# Designing a minibinder against a DUF2218 domain

A protein surface that mixes positive charges with aromatic rings poses an awkward chemical problem. Charges are comfortable in water and need well-placed partners when covered, while rings favor close nonpolar company. The site considered here, on a DUF2218 domain-containing protein from Alphaproteobacteria, presents lysines, arginines, histidines and phenylalanines together.

Target sequence: MTKTIATVPTEHGWKYVQQLCKHWSHKLEVDLGDQKGTVKFDNAIAVMTCDEAGLTVTIEAESEDLLERFKGVVSSHLDRFAFREAPLPFDWKPA

Starting binder, a helical miniprotein of 88 residues: QNLGGSMSLEELKKLFAKLMEELEDEGVEGFDEFLEEYFEIIDEYEESQETPEAARKFRKKVRKILKKYYPKYKDAQALARLLDRELQ

Modelled complex:
């Protein structure tokens, strides 16, 4: 399992997380909590949390190739909801 | 602007993003449902081979939801008219 994290300094992160989780709830297992959304893919997990620092995304995947793929999937979908400020400045770091 | 010529998919996406900002600011009814349909259309296109045929199907579907949700909104009408021209 490999893992990455990015924090995006947006004031609207909770809106984007709710929108994305609602969108994916028709296709994937999604858990939406207080300022937190978890999305389970077949071979990866994305956790999105919101606080005063902004939107933090953590992805854990079964391989480096899958991790790179899901970084793209998650960031592109969040960018869609963030149409006013996209592209969001994802600065992915190892976790 | 591509006056008198074909609109690229990149230009269409930019025009659509601007329209989404306007619609959200106006507080229009059905905005969440409209976004959901639009994002499903984008998902379908991005999962395709992105051929000319897929691009035409994408334009048709975007035109359809503009007319379905906001047939009387000026900027949605304008975008739908551009797509009508592209598809004729």

All structures and binding effects below come from computation and would need experiments to confirm them.

At the start, the binder's first helix lies against the target's Lys15 and its loop residues Phe83 and Arg84. The second helix faces the target's helical residues His23, Lys27, His77, Arg80 and Phe81. Each variant is compared with the parent sequence, meaning the best design so far. Changes are always in the binder, and the partners they touch belong to the target.

## Ile65→Ala

Ile65 sits in the third helix, with no steady target contact. Trimming it to alanine leaves the score about level, and the parent sequence stays. Alanine makes no contact either, consistent with a position outside the interface.

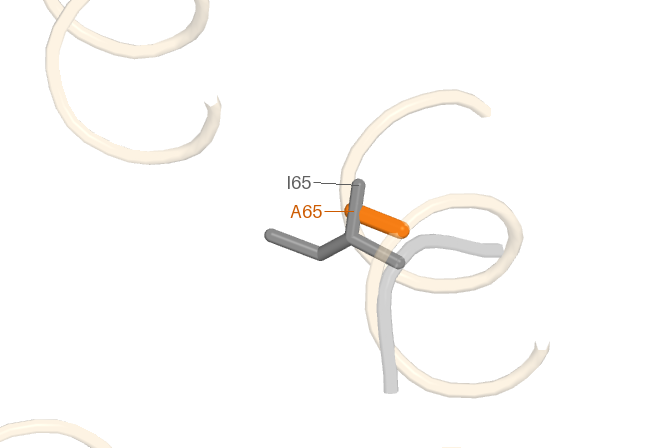
Ile65→Ala, with the old side chain gray and the new one orange; target residues, blue in these close-ups, are too distant to appear. The close-ups each come from a single predicted structure, whose polar contacts are dashed; some don't hold up in repeat predictions, and the text doesn't count them.

## Glu21→Val

In the first helix, Glu21 rests against Phe83 and Arg84 and forms a backbone hydrogen bond with Arg84. Valine here is predicted to strengthen binding, and this variant becomes the parent sequence.

Val21 touches both residues without the hydrogen bond. A compact nonpolar group probably suits the phenyl ring and the arginine's hydrocarbon stem better than a carboxylate, which is costly to take out of water.

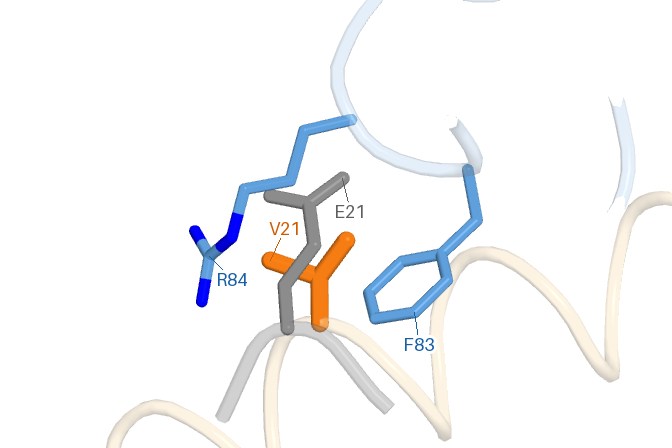
Glu21→Val beside the target's Phe83 and Arg84.

## Met20→Phe

Neighboring Met20 also leans on Phe83. With phenylalanine in its place, predicted binding is essentially unchanged, so the change is not kept.

Phe20 meets the same ring, and Glu24 gains packing against Arg84. However, Glu36 loses its hydrogen bond to His23, and Glu40 its salt bridge to Lys27. Gains and losses may cancel.

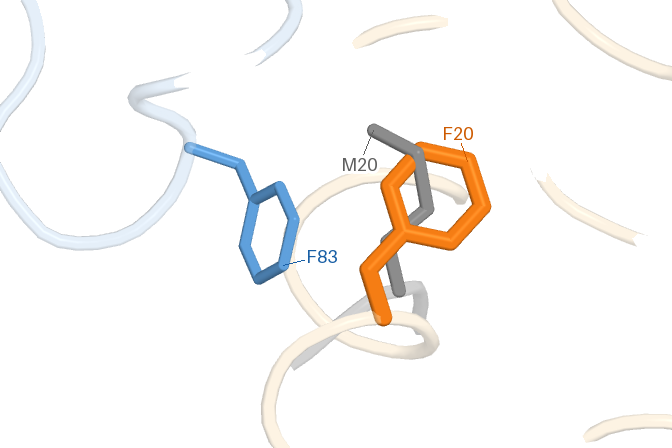
Met20→Phe next to the target's Phe83.

## Phe39→Tyr and Glu40→Asp

On the second helix, Phe39 lies against Arg80 and Phe81, while Glu40 pairs with Lys27. Changing both gives a variant that is inferior by the score, and it is dropped.

Tyr39 keeps the packing and adds a hydrogen bond to the backbone of Arg80, but the shorter Asp40 gives up Lys27 and only grazes His23. Hydrogen bonds from Glu36 to His23 and from Asp43 to His77 also vanish. These losses may outweigh the new bond, though neither change can be blamed alone.

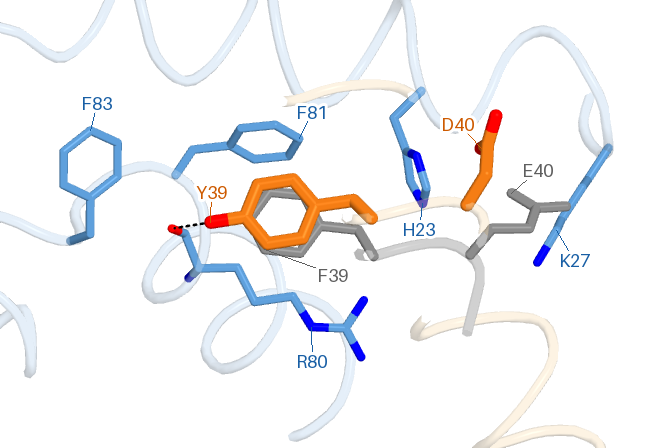
Phe39→Tyr and Glu40→Asp near the target's His23, Lys27, Arg80, Phe81 and Phe83.

## Ala17→Ser, Val21→Ala, Glu24→Ile and Asp43→Asn

In the first helix, Ala17 brushes Phe83, Val21 covers Phe83 and Arg84, and Glu24 forms salt bridges with Lys15 and Arg84 while touching Phe83. In the second, Asp43 hydrogen-bonds to His23 and His77 and pairs with Lys27 and Arg80.

Together, the changes are predicted to weaken binding greatly, and the parent sequence stands. No reliable bound arrangement emerges. Removing two well-connected carboxylates is a plausible cause, but their effects cannot be separated from the rest.

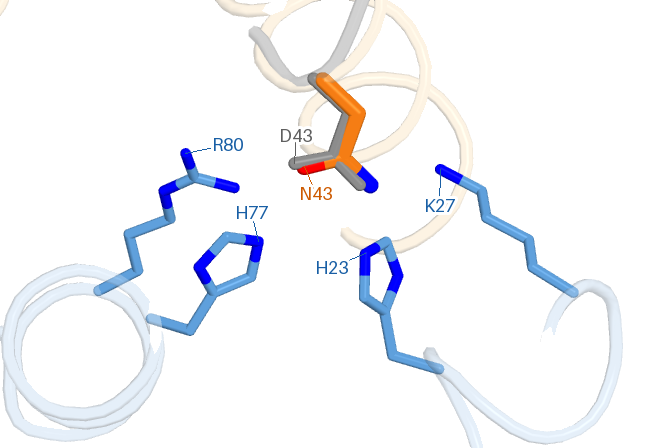
Asp43→Asn, with the variant laid onto the parent's pose, near the target's His23, Lys27, His77 and Arg80.

## Glu24→Met

Here only Glu24 changes, exchanging the partner of Lys15 and Arg84 for a neutral chain of similar length. The variant is far inferior by the score and is discarded.

Again the binder cannot be placed with confidence. Methionine could in principle cover Phe83, but it cannot form salt bridges, which suggests that this carboxylate helps anchor the first helix.

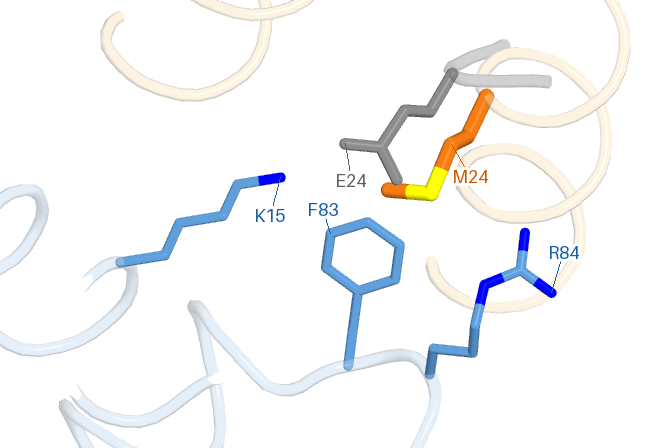
Glu24→Met with the target's Lys15, Phe83 and Arg84.

## Phe31→Ile, Glu36→Ile, Ile42→Asp and Glu47→Gln

All four positions lie in the second helix. Phe31 contacts Phe83, Glu36 rests on His23 and hydrogen-bonds to it, Ile42 lies against Arg80, and Glu47 just reaches Lys27. Predicted binding weakens sharply, so none of the changes is adopted.

Ile31 and Gln47 have no steady partners, and Ile36 meets Lys22 instead of His23. Asp42 gains a salt bridge to Arg80, and Leu35 settles against Phe83, but these apparently cannot offset the lost aromatic packing and histidine contact.

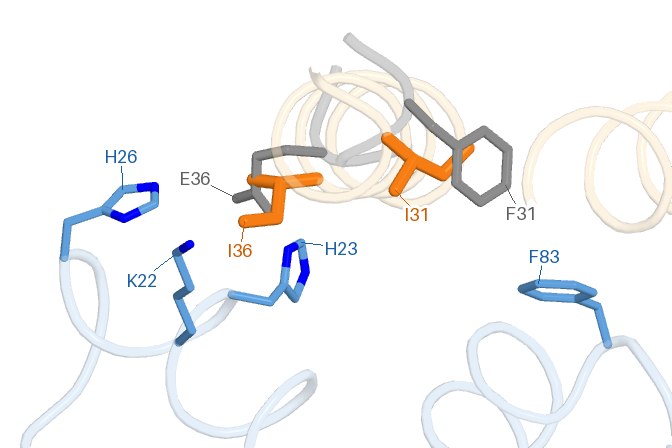
Glu36→Ile and Phe31→Ile near the target's Lys22, His23, His26 and Phe83.

## Gly30→Asn

Gly30 occupies the loop between the first two helices and has no lasting target contact. Asparagine is neither superior nor inferior by the score, and glycine stays. The new side chain finds no partner, and the loop seems to tolerate either residue.

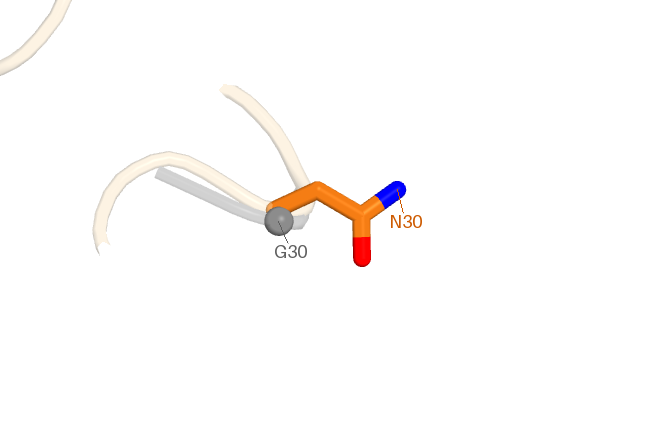
Gly30→Asn, with no target residue close enough to draw.

## Met20→Phe, Leu35→Met, Glu40→Asp and Ile42→Leu

Met20 touches Phe83, which Leu35 in the second helix only skims. Glu40 pairs with Lys27, and Ile42 contacts Arg80. This combination is superior by the score, and all four changes enter the parent sequence.

Met35 now reaches both Phe81 and Phe83, while Phe20 and Leu42 keep their predecessors' partners. Asp40 again loses Lys27 and barely meets His23, so that salt bridge appears dispensable. Flexible methionine fitting against both rings is an attractive explanation for the gain, but it is not tested alone.

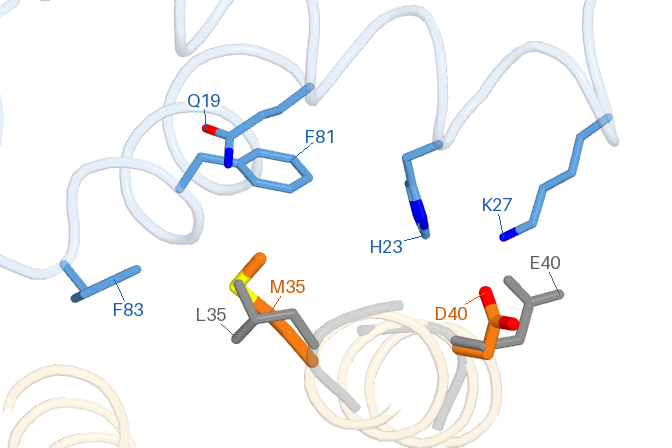
Leu35→Met and Glu40→Asp near the target's Gln19, His23, Lys27, Phe81 and Phe83.

## Asp43→Gln

Asp43 links His23, His77, Lys27 and Arg80 through hydrogen bonds and salt bridges. Substituting glutamine is predicted to weaken binding, and aspartate is retained.

Gln43 makes only glancing contact with His77 and Arg80. Phe39 also slips off Phe81, and Leu42 off Arg80. A longer, neutral side chain probably both misses the polar partners and disturbs nearby packing.

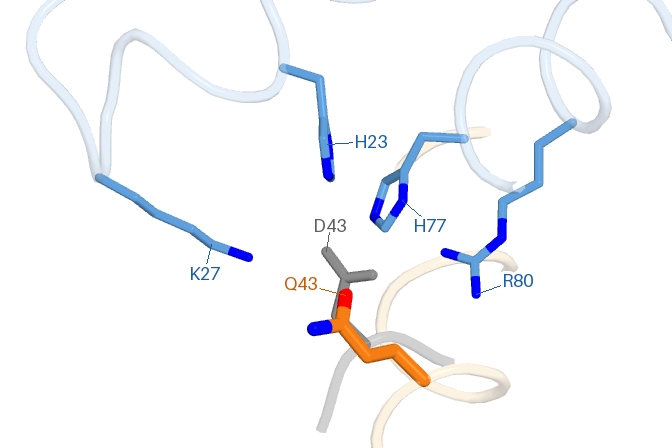
Asp43→Gln among the target's His23, Lys27, His77 and Arg80.

## Glu24→Met, Phe39→Trp, Glu47→Asp and Ile65→Ala

Glu24 bridges Lys15 and Arg84, Phe39 covers Arg80 and Phe81, Glu47 lightly touches Lys27, and Ile65 lies away from the target. By the score, this variant is greatly inferior, and it is set aside.

Its bound position is uncertain. Glu24→Met had the same effect alone on an earlier parent and may be sufficient here, so little can be learned about tryptophan at position 39.

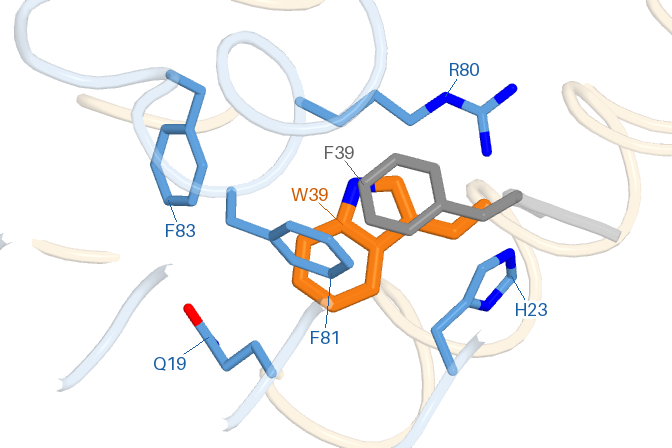
Phe39→Trp near the target's Gln19, His23, Arg80, Phe81 and Phe83.

## Asp25→Tyr

Asp25, in the first helix, forms a salt bridge with Arg84. Tyrosine brings a large predicted loss of binding, leaving the parent sequence in place.

Tyr25 scarcely touches the arginine. Aromatic rings can stack against arginine, but this position seems to call for a negative charge.

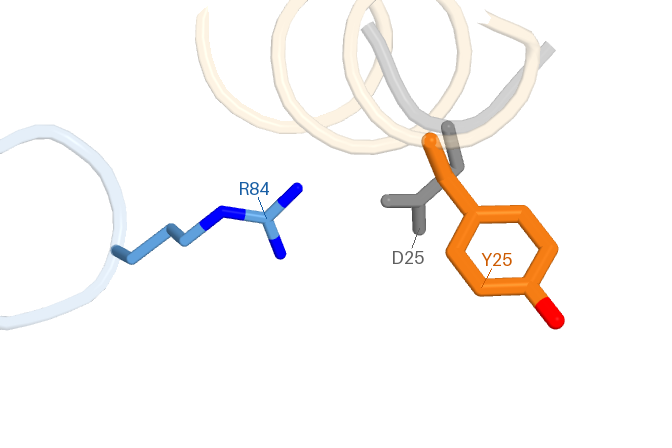
Asp25→Tyr beside the target's Arg84.

## Glu24→Lys

This change reverses the charge of Glu24, which pairs with Lys15 and Arg84 and touches Phe83. The result is inferior by the score and is not carried forward.

Lys24 lies against Phe83 and Arg84 without either salt bridge. Elsewhere, Met35 loses Phe83 and Glu47 gains a salt bridge to Lys27. Losing the carboxylate plausibly hurts both the lysine and methionine variants, but the contacts do not explain why lysine's penalty is milder.

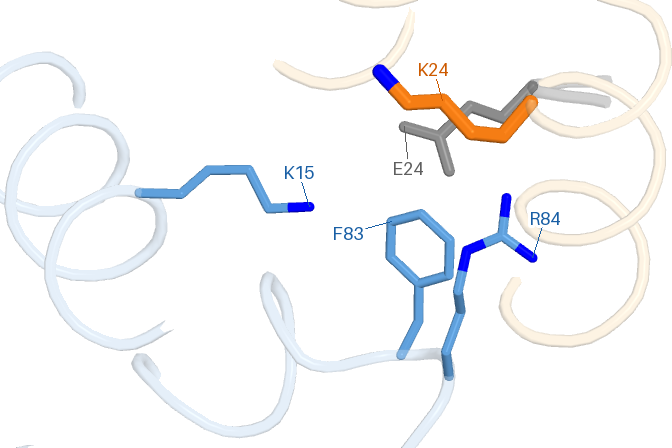
Glu24→Lys with the target's Lys15, Phe83 and Arg84.

## Asp25→Leu, Phe31→Met, Glu36→Arg and Glu47→Asp

In the parent, Asp25 pairs with Arg84, Phe31 contacts Phe83, Glu36 hydrogen-bonds to His23, and Glu47 grazes Lys27. The changes are predicted to weaken binding severely, and none is kept.

Met31 still meets Phe83, but Leu25 hardly reaches Arg84, Asp47 has no steady partner, and Arg36 puts a positive charge near Lys22. Lost pairing and added repulsion probably combine, though their shares are unknown.

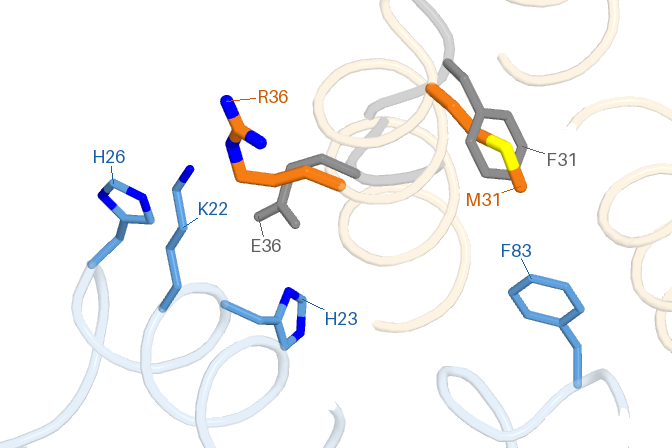
Glu36→Arg and Phe31→Met near the target's Lys22, His23, His26 and Phe83.

## Glu29→Pro and Phe39→Met

Glu29 is a loop residue without steady target contact, and Phe39 rests on Arg80 and Phe81. The pair of changes is predicted to strengthen binding and yields a new parent sequence.

Met39 keeps both partners and also reaches His23 and His77, perhaps because a flexible chain follows this surface better than a rigid ring. Pro29 stays clear of the target but could stiffen the loop, so either change may contribute. The gain comes despite the binder's Lys13 now lying near the like-charged Arg80.

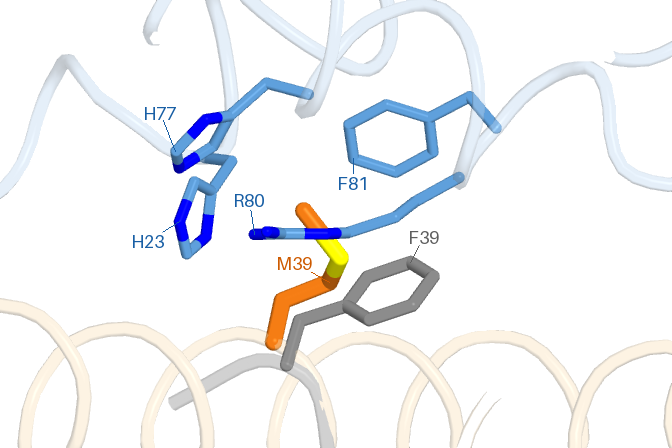
Phe39→Met among the target's His23, His77, Arg80 and Phe81.

## Asp32→Glu

Asp32, early in the second helix, has no steady target partner. Lengthening it to glutamate makes no appreciable difference to the score, so the parent is retained. Glu32 does form a salt bridge with Lys22, but water may compete too well at this edge for it to matter.

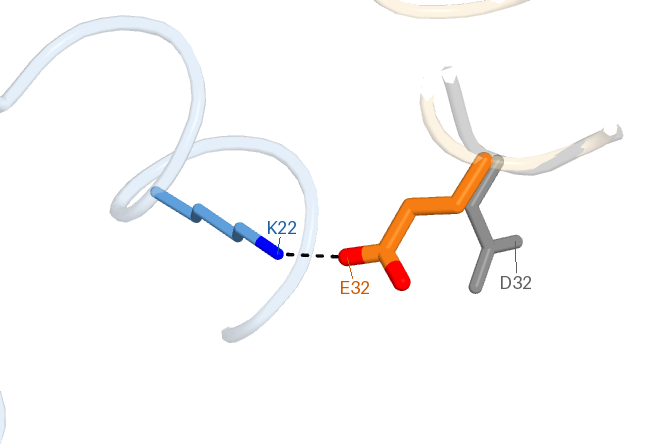
Asp32→Glu beside the target's Lys22.

## What this target wants

The best design overall comes from the Glu29→Pro and Phe39→Met variant and also carries Met20→Phe, Glu21→Val, Leu35→Met, Glu40→Asp and Ile42→Leu. It is far superior to the start by the score, with a confidently predicted interface.

Final sequence: QNLGGSMSLEELKKLFAKLFVELEDEGVPGFDEFMEEYMDILDEYEESQETPEAARKFRKKVRKILKKYYPKYKDAQALARLLDRELQ

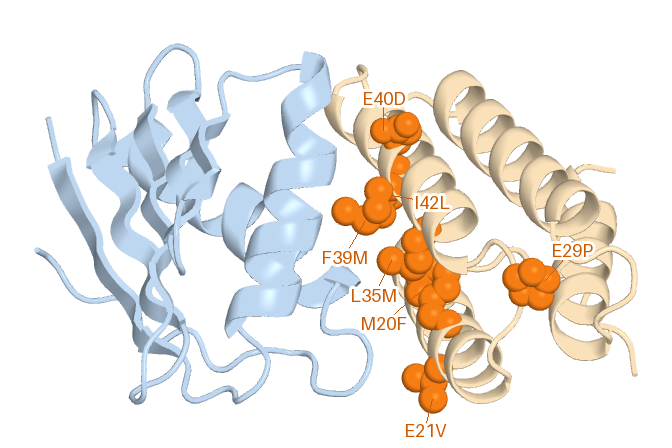
The final complex, with the target pale blue, the binder pale orange and side chains that differ from the start as orange spheres.

The predictions favor carboxylates at particular binder positions: Glu24 for the target's Lys15 and Arg84, Asp25 for Arg84, and Asp43 for His23, Lys27 and His77. Each fares worse when replaced alone. Glu36 at His23, Glu46 at Arg80 and Glu47 at Lys27 complete the polar interface, with less direct evidence of their value.

Between these anchors, the predictions favor nonpolar side chains. Phe20, Val21 and Phe31 surround the target's Phe83, Met35 meets Phe81, Leu42 lies along Arg80, and Met39 spans His23, His77, Arg80 and Phe81. Of these, only Val21 shows a gain in isolation.

The predictions argue against neutralizing or reversing the anchoring charges, and more tentatively against a positive residue at position 36, near the target's Lys22. They give little reason to add peripheral salt bridges, and none to trade an anchoring carboxylate for more nonpolar surface.